Designing a nanobody against glutamate-ammonia-ligase adenylyltransferase

The target is glutamate-ammonia-ligase adenylyltransferase from Betaproteobacteria, possibly a single domain of it: MRQKMLDGHPNNSELFDLKHDRGGIVDVEFIVQYLLLAHAARYPQLADNIGNLALLKRAGELGLIPGELASRVAEAYRDYRRLQHTMRLQGSEKARVPTGEIATHAEAVQALWQQVFTAGS

The starting nanobody, numbered sequentially along its chain: QVQLVESGGGLVQPGGSLRLSCAASGSDISKYYVGWYRQAPGEQRESVASMFTDGGTDYADSVKGRFTISRDNAKNTVALQMNSLKPEDTAVYYCHAIDFRRSPGLNYWGQGTQVTVSS

In silico complex, binder last:
């Protein structure tokens, strides 16, 4: 599913697509969806429709993901959404920024992806 | 092409200590996300400790306060100091590194070193 979505949104530029590139918004949303599906029966407070940022922080507090990683990914998501909103107000059709501006955010998101989806195999 | 080789595993009594080392060759891993995973018999592989490219660290709750990840950039190595070992820590431990300068990040794994905690 994730690779299929990437194939439908190619990015051949030197810029980072905040929504669709690896380590971007869509990756965070898949992680959150997985955590909800995997853990909500045991931890109903995850299913309280608390939003992505609160869910990440709650998952870190519960020990379902490492706390520093949870914090970094929540900050990345917040910054990605802020940048996306700013660029939409400026009339940009696709939210793309220089890769260097968000490199540490993309690292955190991809690291959490690796721990959530690869370690479980 | 990066190669990772773990060492330092062995048999130890509960309460004991071990220090695992992971030697990297083929590239300078100071720019990589690095970590340690473990896999016990009949269980899935799990992350134990990790270190971001900026030096920040993270730990599984089950090892916090007992394990410490470190990196020696001059020797191009990653280490895991394991104190107050418990039988539940028995597993094969794997060194792991990701080169995030590429998209998607390139994953590198060692072949693993056995740690056995038994009285």
């Amino acid at each position: 599913m994730r690779q299929k979505m990437l194939d439908g949104h190619p990015n051949n530029s030197e810029l980072f697509d905040l929504k669709h590139d690896r380590g971007g918004i869509v990756d965070v949303e898949f992680i959150v969806q997985y955590l909800l599906l995997a853990h909500a029966a045991r931890y109903p407070q995850l299913a309280d429709n608390i939003g992505n940022l609160a869910l990440l922080k709650r998952a870190g507090e519960l020990g379902l993901i490492p706390g520093e990683l949870a914090s970094r990914v929540a900050e990345a998501y917040r910054d990605y959404r802020r940048l996306q909103h700013t660029m939409r107000l400026q009339g940009s059709e696709k939210a793309r920024v220089p890769t260097g501006e968000i490199a540490t955010h993309a690292e955190a998101v991809q690291a959490l992806w690796q721990q959530v989806f690869t370690a479980g195999s | 092409q990066v190669q990772l080789v773990e060492s330092g595993g062995g048999l130890v009594q509960p309460g004991g200590s071990l220090r695992l080392s992971c030697a990297a060759s083929g590239s300078d891993i100071s720019k990589y996300y690095v970590g340690w995973y473990r896999q016990a018999p009949g269980e899935q592989r799990e992350s134990v400790a990790s270190m971001f490219t900026d030096g920040g660290t993270d730990y599984a709750d089950s090892v916090k306060g007992r394990f410490t990840i470190s990196r020696d950039n001059a020797k191009n190595t990653v280490a895991l100091q394991m104190n107050s070992l418990k039988p539940e820590d028995t597993a094969v431990y794997y060194c792991h590194a990701i080169d995030f300068r590429r998209s998607p990040g390139l994953n590198y794994w060692g072949q693993g070193t056995q740690v056995t905690v038994s009285s």

The site is mostly helical, taking in the target's Pro66 to Arg72 and Glu107 to Gln115. The nanobody's CDR2 loop meets the first stretch and the target's Glu107, while CDR1, CDR3 and part of the framework lie along the second. Every structure and every verdict on binding here comes from computation, with no experiment behind it. Each round mutates the best design so far, called the parent, and only a mutant that scores above it takes its place.

What does T53Q, in CDR2, do to the starting design?

Result: Computed binding goes down sharply. The parent's Thr53 rests against the target's Glu107 and hydrogen-bonds to it through both backbone and side chain. The mutant cannot be placed reliably, perhaps because glutamine suits this close approach poorly.

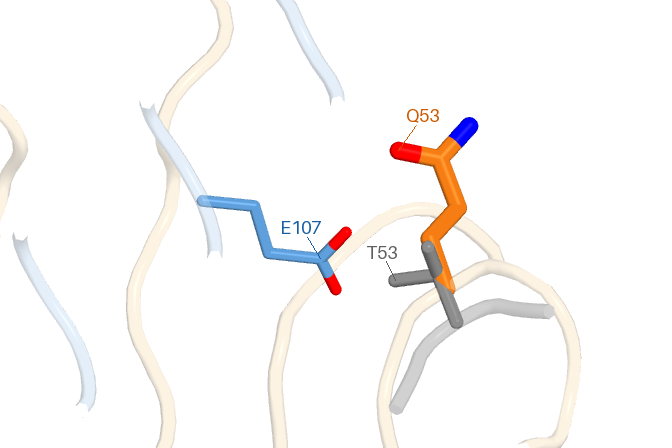
T53Q beside the target's Glu107, with the old side chain in gray, the new in orange and the target in blue. Only one of the repeated predictions is pictured each time, with dashes for its possible hydrogen bonds; the text follows the consensus of the predictions, so the two can differ.

What about a charged side chain, T53E?

Result: It scores far below the parent, with no dependable pose. A carboxylate next to the target's Glu107 plausibly brings repulsion where threonine offered a hydrogen bond.

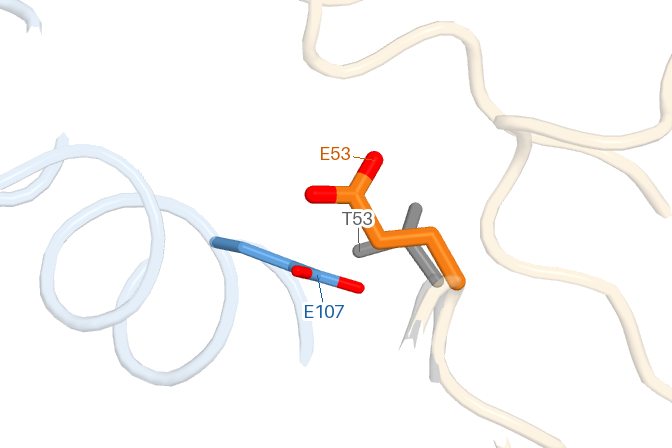
T53E laid onto the parent's pose, with the target's Glu107.

How does T53V, which keeps threonine's shape, fare?

Result: It is predicted to bind much more weakly, and its placement is uncertain. Size cannot explain this. A methyl may sit poorly where the hydroxyl met the target's Glu107.

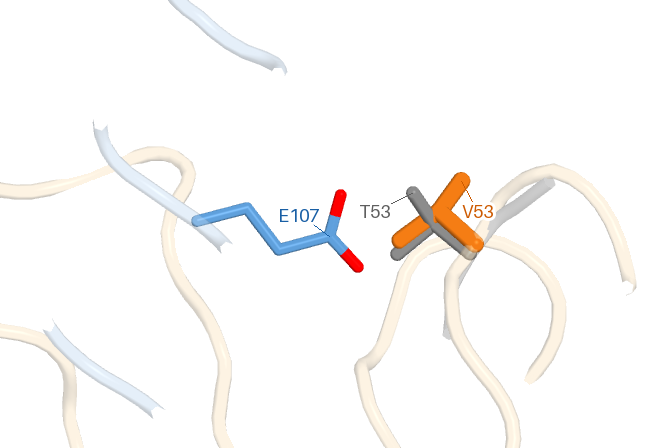
T53V with the target's Glu107.

One position along, what follows from D54Y?

Result: The mutation is predicted to be very damaging. The binder's Asp54 forms a salt bridge with the target's Arg72, which neutral tyrosine cannot reproduce. That loss may be why no convincing complex emerges.

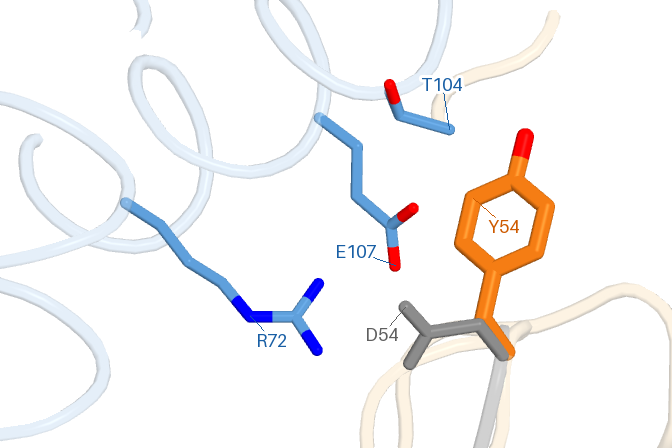
D54Y laid onto the parent's pose, with the target's Arg72, Thr104 and Glu107.

And if the charge stays, with D54E?

Result: This also scores far below the parent, without a settled pose. Glutamate reaches one carbon farther, so the salt bridge to the target's Arg72 may depend on geometry as well as charge.

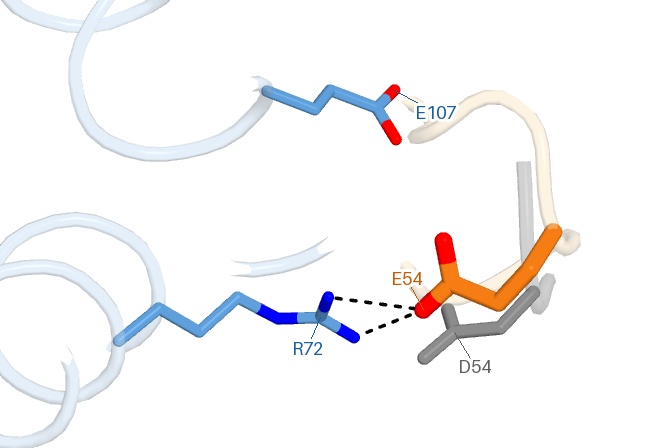
D54E with the target's Arg72 and Glu107.

Over in CDR3, what does N107F do?

Result: Computed binding drops steeply. The binder's Asn107 lies against the target's Gln114 and hydrogen-bonds to it. Phenylalanine has no polar group to offer, and the mutant's position is left unresolved.

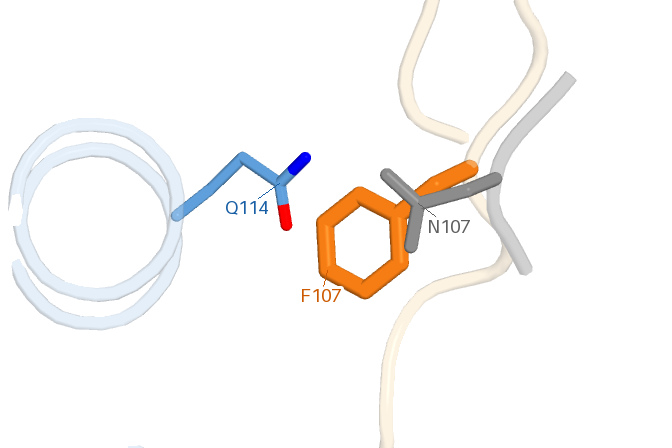
N107F with the target's Gln114.

In CDR1, what comes of Y33L?

Result: The design falls far below the parent in predicted binding. The binder's Tyr33 covers the target's Ala111 and hydrogen-bonds to its Gln115. Leucine may lack the reach and flat face needed along this helix, though there is no reliable pose to confirm that.

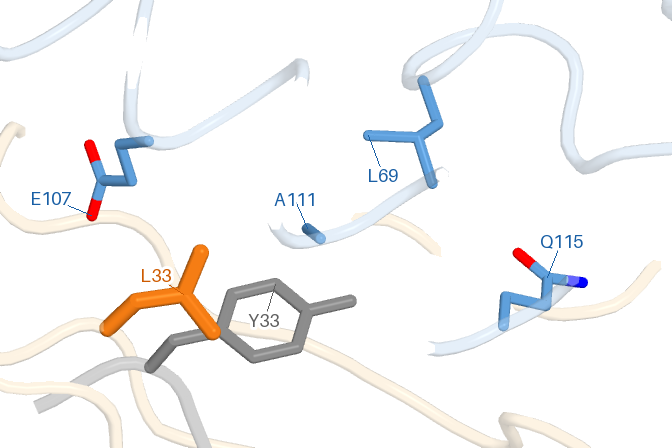
Y33L with the target's Leu69, Glu107, Ala111 and Gln115.

Back in CDR3, how does N107M fare?

Result: It is predicted to bind far worse, with no trustworthy pose. A ring and a flexible nonpolar chain fare alike, suggesting that the target's Gln114 prefers a hydrogen-bonding partner such as asparagine.

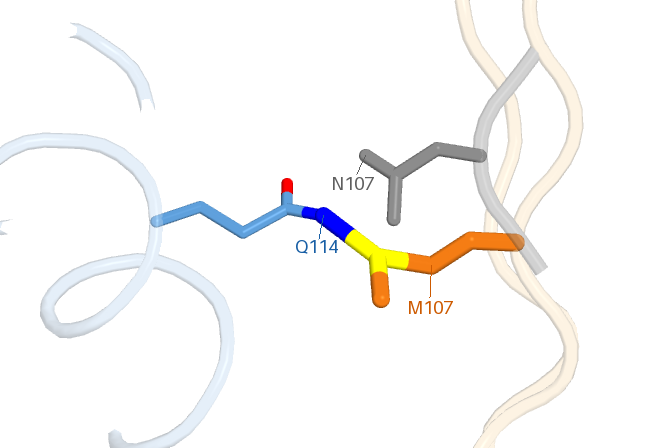
N107M with the target's Gln114.

What happens when D58F puts a ring at the end of CDR2?

Result: The mutant is predicted to bind more tightly and becomes the parent. The binder's Asp58 touched the target's Pro66 and Glu68 and hydrogen-bonded to the backbone of Glu68 and Leu69. Phenylalanine gives up those bonds but extends the packing to the target's Leu69 and Gln115, which may repay the loss. Elsewhere, the binder's Phe52 reaches the target's Ala108, while the target's Gln115 loses a hydrogen bond from Tyr33 and packing from Ser47.

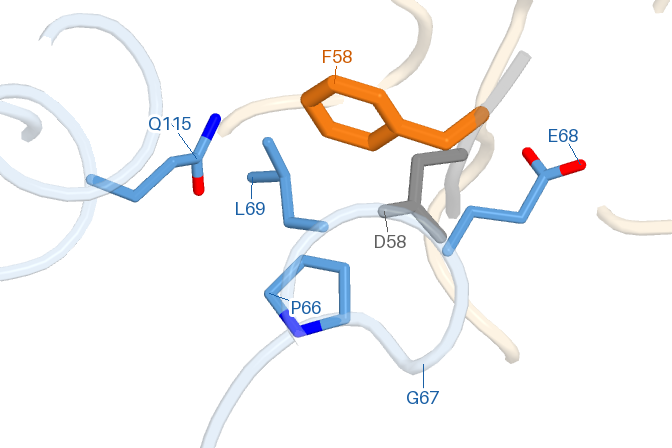
D58F with the target's Pro66, Gly67, Glu68, Leu69 and Gln115.

How does CDR2 respond to F52K+T57H+F58Q?

Result: Computed binding goes far down, and the complex is ill defined. The parent's Phe52 lies against the target's Leu69, Arg72, Glu107 and Ala108, with Phe58 on the neighbouring patch, whereas its Thr57 only grazes the target's Glu68. Losing both rings is a likely cause, but the three effects cannot be separated.

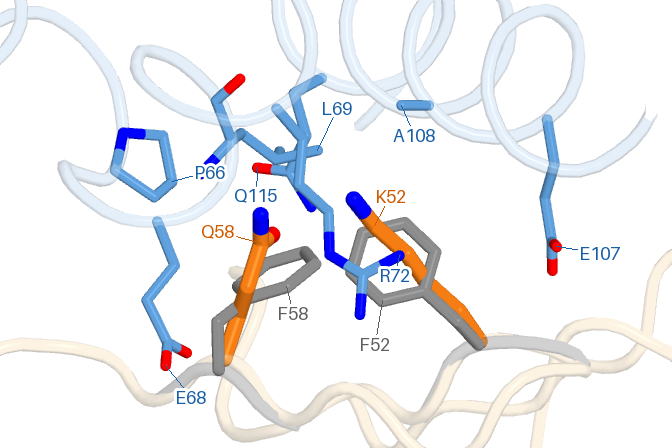
F52K and F58Q laid onto the parent's pose, with target residues including Pro66, Leu69, Arg72 and Glu107.

What does F52E do on its own?

Result: It scores far below the parent. Glutamate could in principle pair with the target's Arg72, but no credible pose appears. It probably covers the target's Leu69 poorly and may be repelled by Glu107.

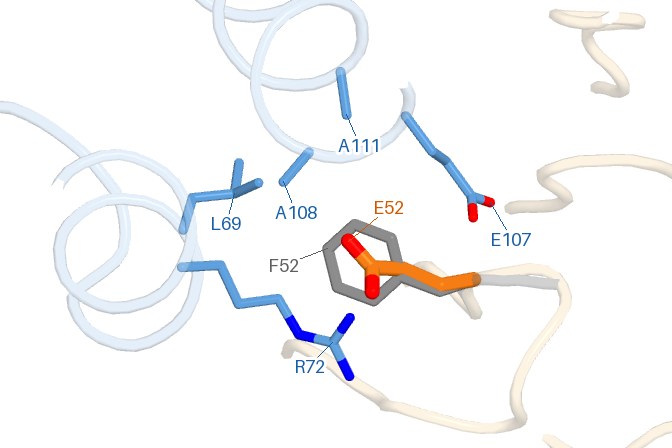
F52E laid onto the parent's pose, with the target's Leu69, Arg72, Glu107, Ala108 and Ala111.

And the nonpolar F52I?

Result: This too is predicted to bind much more weakly, with its placement in doubt. Hydrophobicity alone seems insufficient. A broad, flat ring may span the target's Leu69, Arg72 and Glu107 as a branched chain cannot.

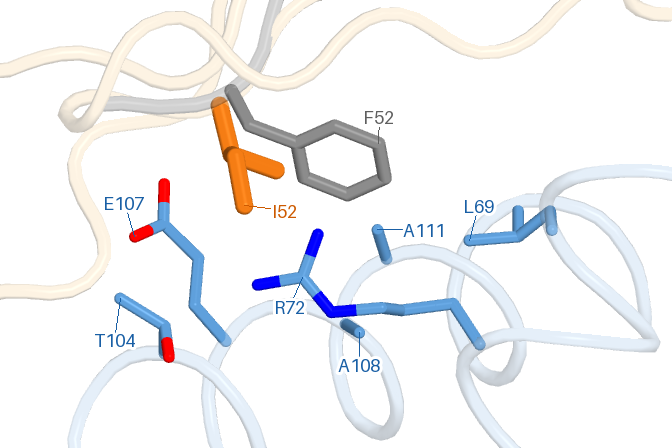
F52I with target residues including Leu69, Arg72, Glu107 and Ala108.

In CDR3, what is the effect of moving a branch point with I98L?

Result: Computed binding goes up greatly, and this design is the new parent. Isoleucine leaned on the target's Gln114, whereas leucine meets its Gln110. The binder's Phe100 gains contact with the target's Ala103 and a backbone hydrogen bond to Gln110, and the binder's Ser103 bonds to the target's Asp21, although Phe52 leaves the target's Ala108. The new shape may let the whole loop settle better.

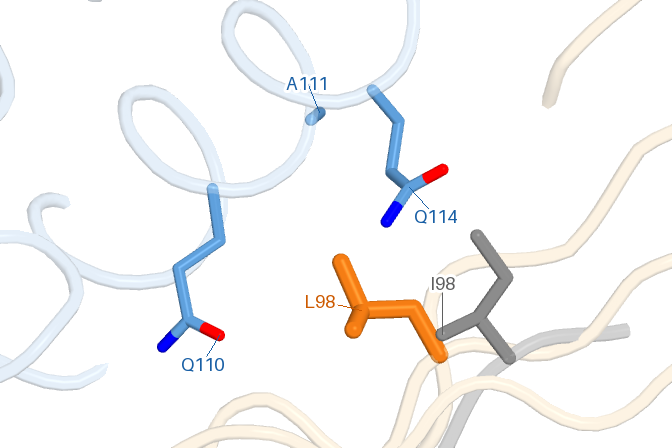
I98L with the target's Gln110, Ala111 and Gln114.

What comes of T53S+F58D+S103N, which returns position 58 to aspartate?

Result: The combination is predicted to bind better, and all three mutations are carried forward. The binder's Ser53 keeps both hydrogen bonds to the target's Glu107, without threonine's packing. Asp58 trades the ring's wider contact for its former bonds to the target's backbone at Glu68 and Leu69. In CDR3, Asn103 keeps the bond to the target's Asp21 and now touches its Ser13. The binder's Ser47 again rests on the target's Gln115, and Phe100 loses its bond to the target's Gln110. No single mutation can claim the gain.

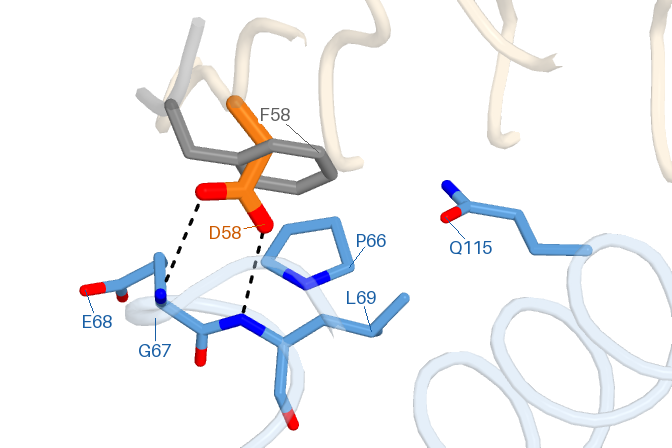
F58D with the target's Pro66, Gly67, Glu68, Leu69 and Gln115.

What if S53A removes the hydroxyl?

Result: The mutation is predicted to be tolerated, scoring about level with the parent, which keeps serine. The side-chain hydrogen bond to the target's Glu107 goes and the backbone bond remains. The hydroxyl thus looks dispensable in this parent, and valine's earlier trouble may have come from its extra nonpolar bulk beside a charge.

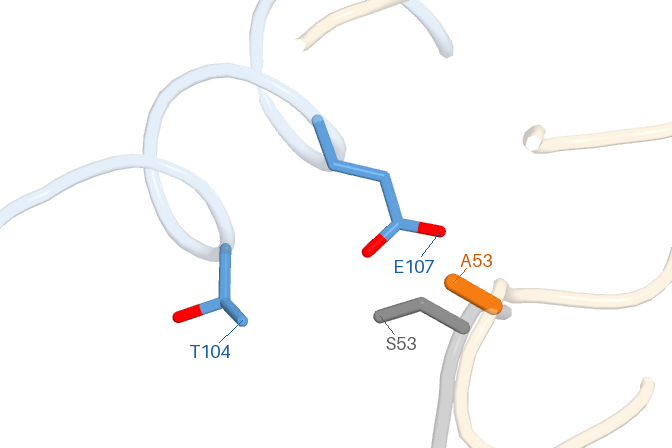
S53A with the target's Thr104 and Glu107.

How does a ring at position 98, L98F, fare?

Result: It is predicted to bind far worse. The parent's Leu98 sits on the target's Gln110 and Ala111, while phenylalanine meets Gln110 and Gln114 and the nanobody shifts. Some contacts form, including the binder's Tyr37 on the target's Ala119, but the target's Glu107, Ala103 and Asp21 lose interactions with Tyr33, Phe100 and Asn103 respectively. The ring seems too large for the space.

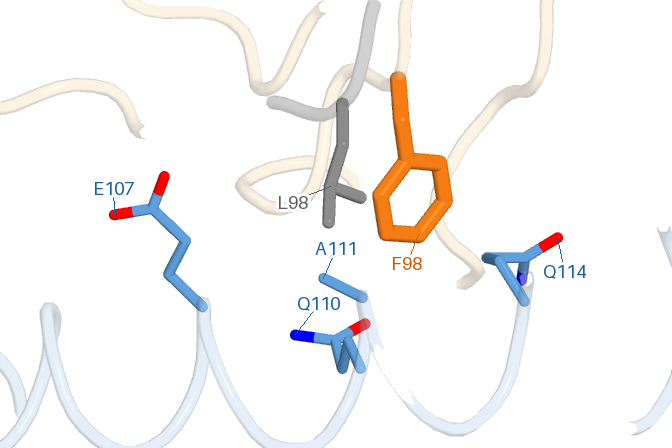
L98F with the target's Glu107, Gln110, Ala111 and Gln114.

What does S53Y+D58H+R102L do across CDR2 and CDR3?

Result: It scores far below the parent. Tyr53 keeps only the backbone bond to the target's Glu107. His58 touches the target's Pro66 but loses the bonds to Glu68 and Leu69. The binder's position 102 makes no lasting contact before or after, so suspicion falls on the CDR2 pair, without singling out either.

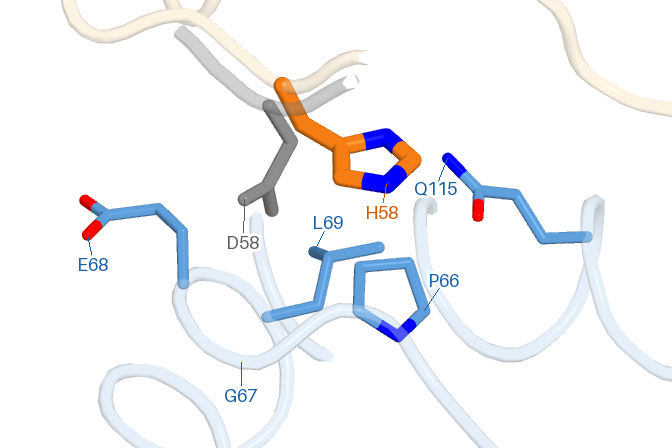
D58H with the target's Pro66, Gly67, Glu68, Leu69 and Gln115.

What follows when G105T adds a side chain in CDR3?

Result: Computed binding goes down. The binder's Gly105 made a backbone hydrogen bond to the target's Gln110, and threonine merely rests against that residue. Phe100 gains the target's Thr104, but Pro104 comes away from the target's Arg22. Glycine may permit a loop shape that threonine resists.

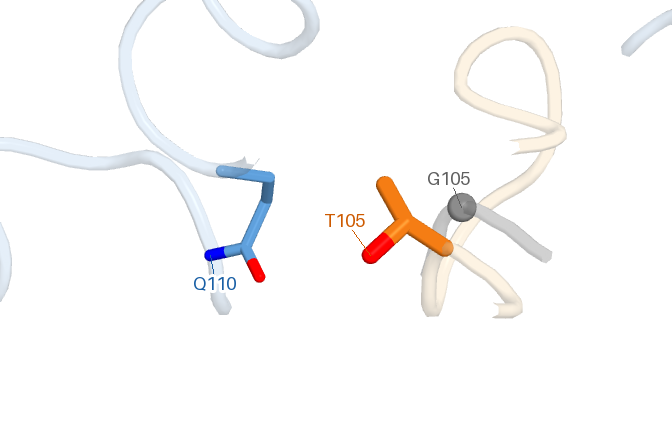
G105T with the target's Gln110.

How does Y33F+S50R+D54Y, spanning CDR1 and CDR2, fare?

Result: The set is predicted to be very damaging. The binder's Ser50 hardly reached the target's Gln115, whereas Arg50 hydrogen-bonds to it and to the backbone of Ala111. However, Phe33 keeps its packing without its bond to Gln115, and Tyr54 only leans on the target's Arg72, with no salt bridge. The nanobody moves, and its Ser47 lets go of Gln115. The new bonds apparently do not make up for the losses, though the blame cannot be divided.

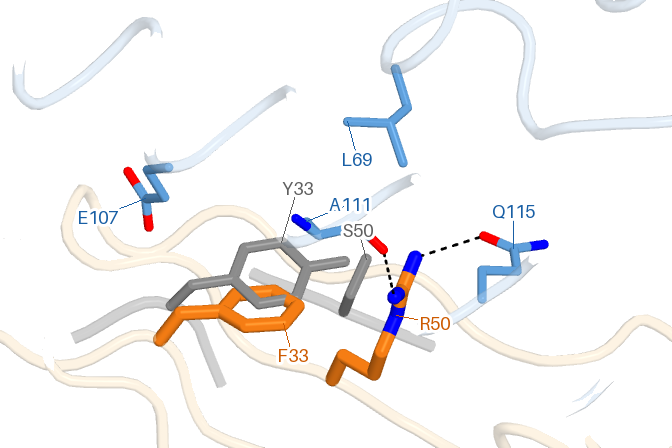
Y33F and S50R with the target's Leu69, Glu107, Ala111 and Gln115.

The best design carries T53S+I98L+S103N and is predicted to bind far better than the start, with a confidently modelled interface: QVQLVESGGGLVQPGGSLRLSCAASGSDISKYYVGWYRQAPGEQRESVASMFSDGGTDYADSVKGRFTISRDNAKNTVALQMNSLKPEDTAVYYCHALDFRRNPGLNYWGQGTQVTVSS

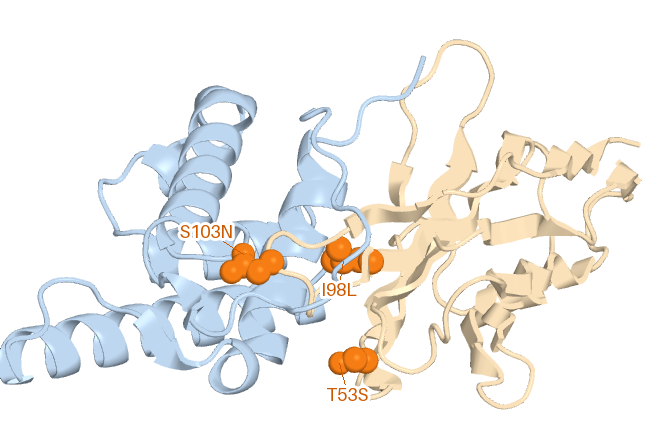
The final complex, with the target in pale blue, the binder in pale orange and the side chains of T53S, I98L and S103N as orange spheres.

So what does this target want from a binder? In CDR2, the predictions favor phenylalanine at 52 over the target's Leu69 and Arg72, a small residue such as serine or alanine at 53 beside its Glu107, and aspartate at 54 for its Arg72. Position 58 can either pack with phenylalanine or bond to the target's backbone with aspartate. Along the other helix, they favor tyrosine at 33 for the target's Ala111 and Gln115, leucine at 98 and glycine at 105 for its Gln110, and asparagine at 107 for its Gln114. Leucine at 98 is the clearest single gain, while serine or asparagine at 103 can reach the target's Asp21.

The predictions go against valine, glutamine or glutamate at 53, a longer acid at 54, a ring at 98, nonpolar residues at 107, and removal of the rings at 33 and 52. Shape appears to count as much as chemical class, since even conservative mutations move computed binding a long way in either direction.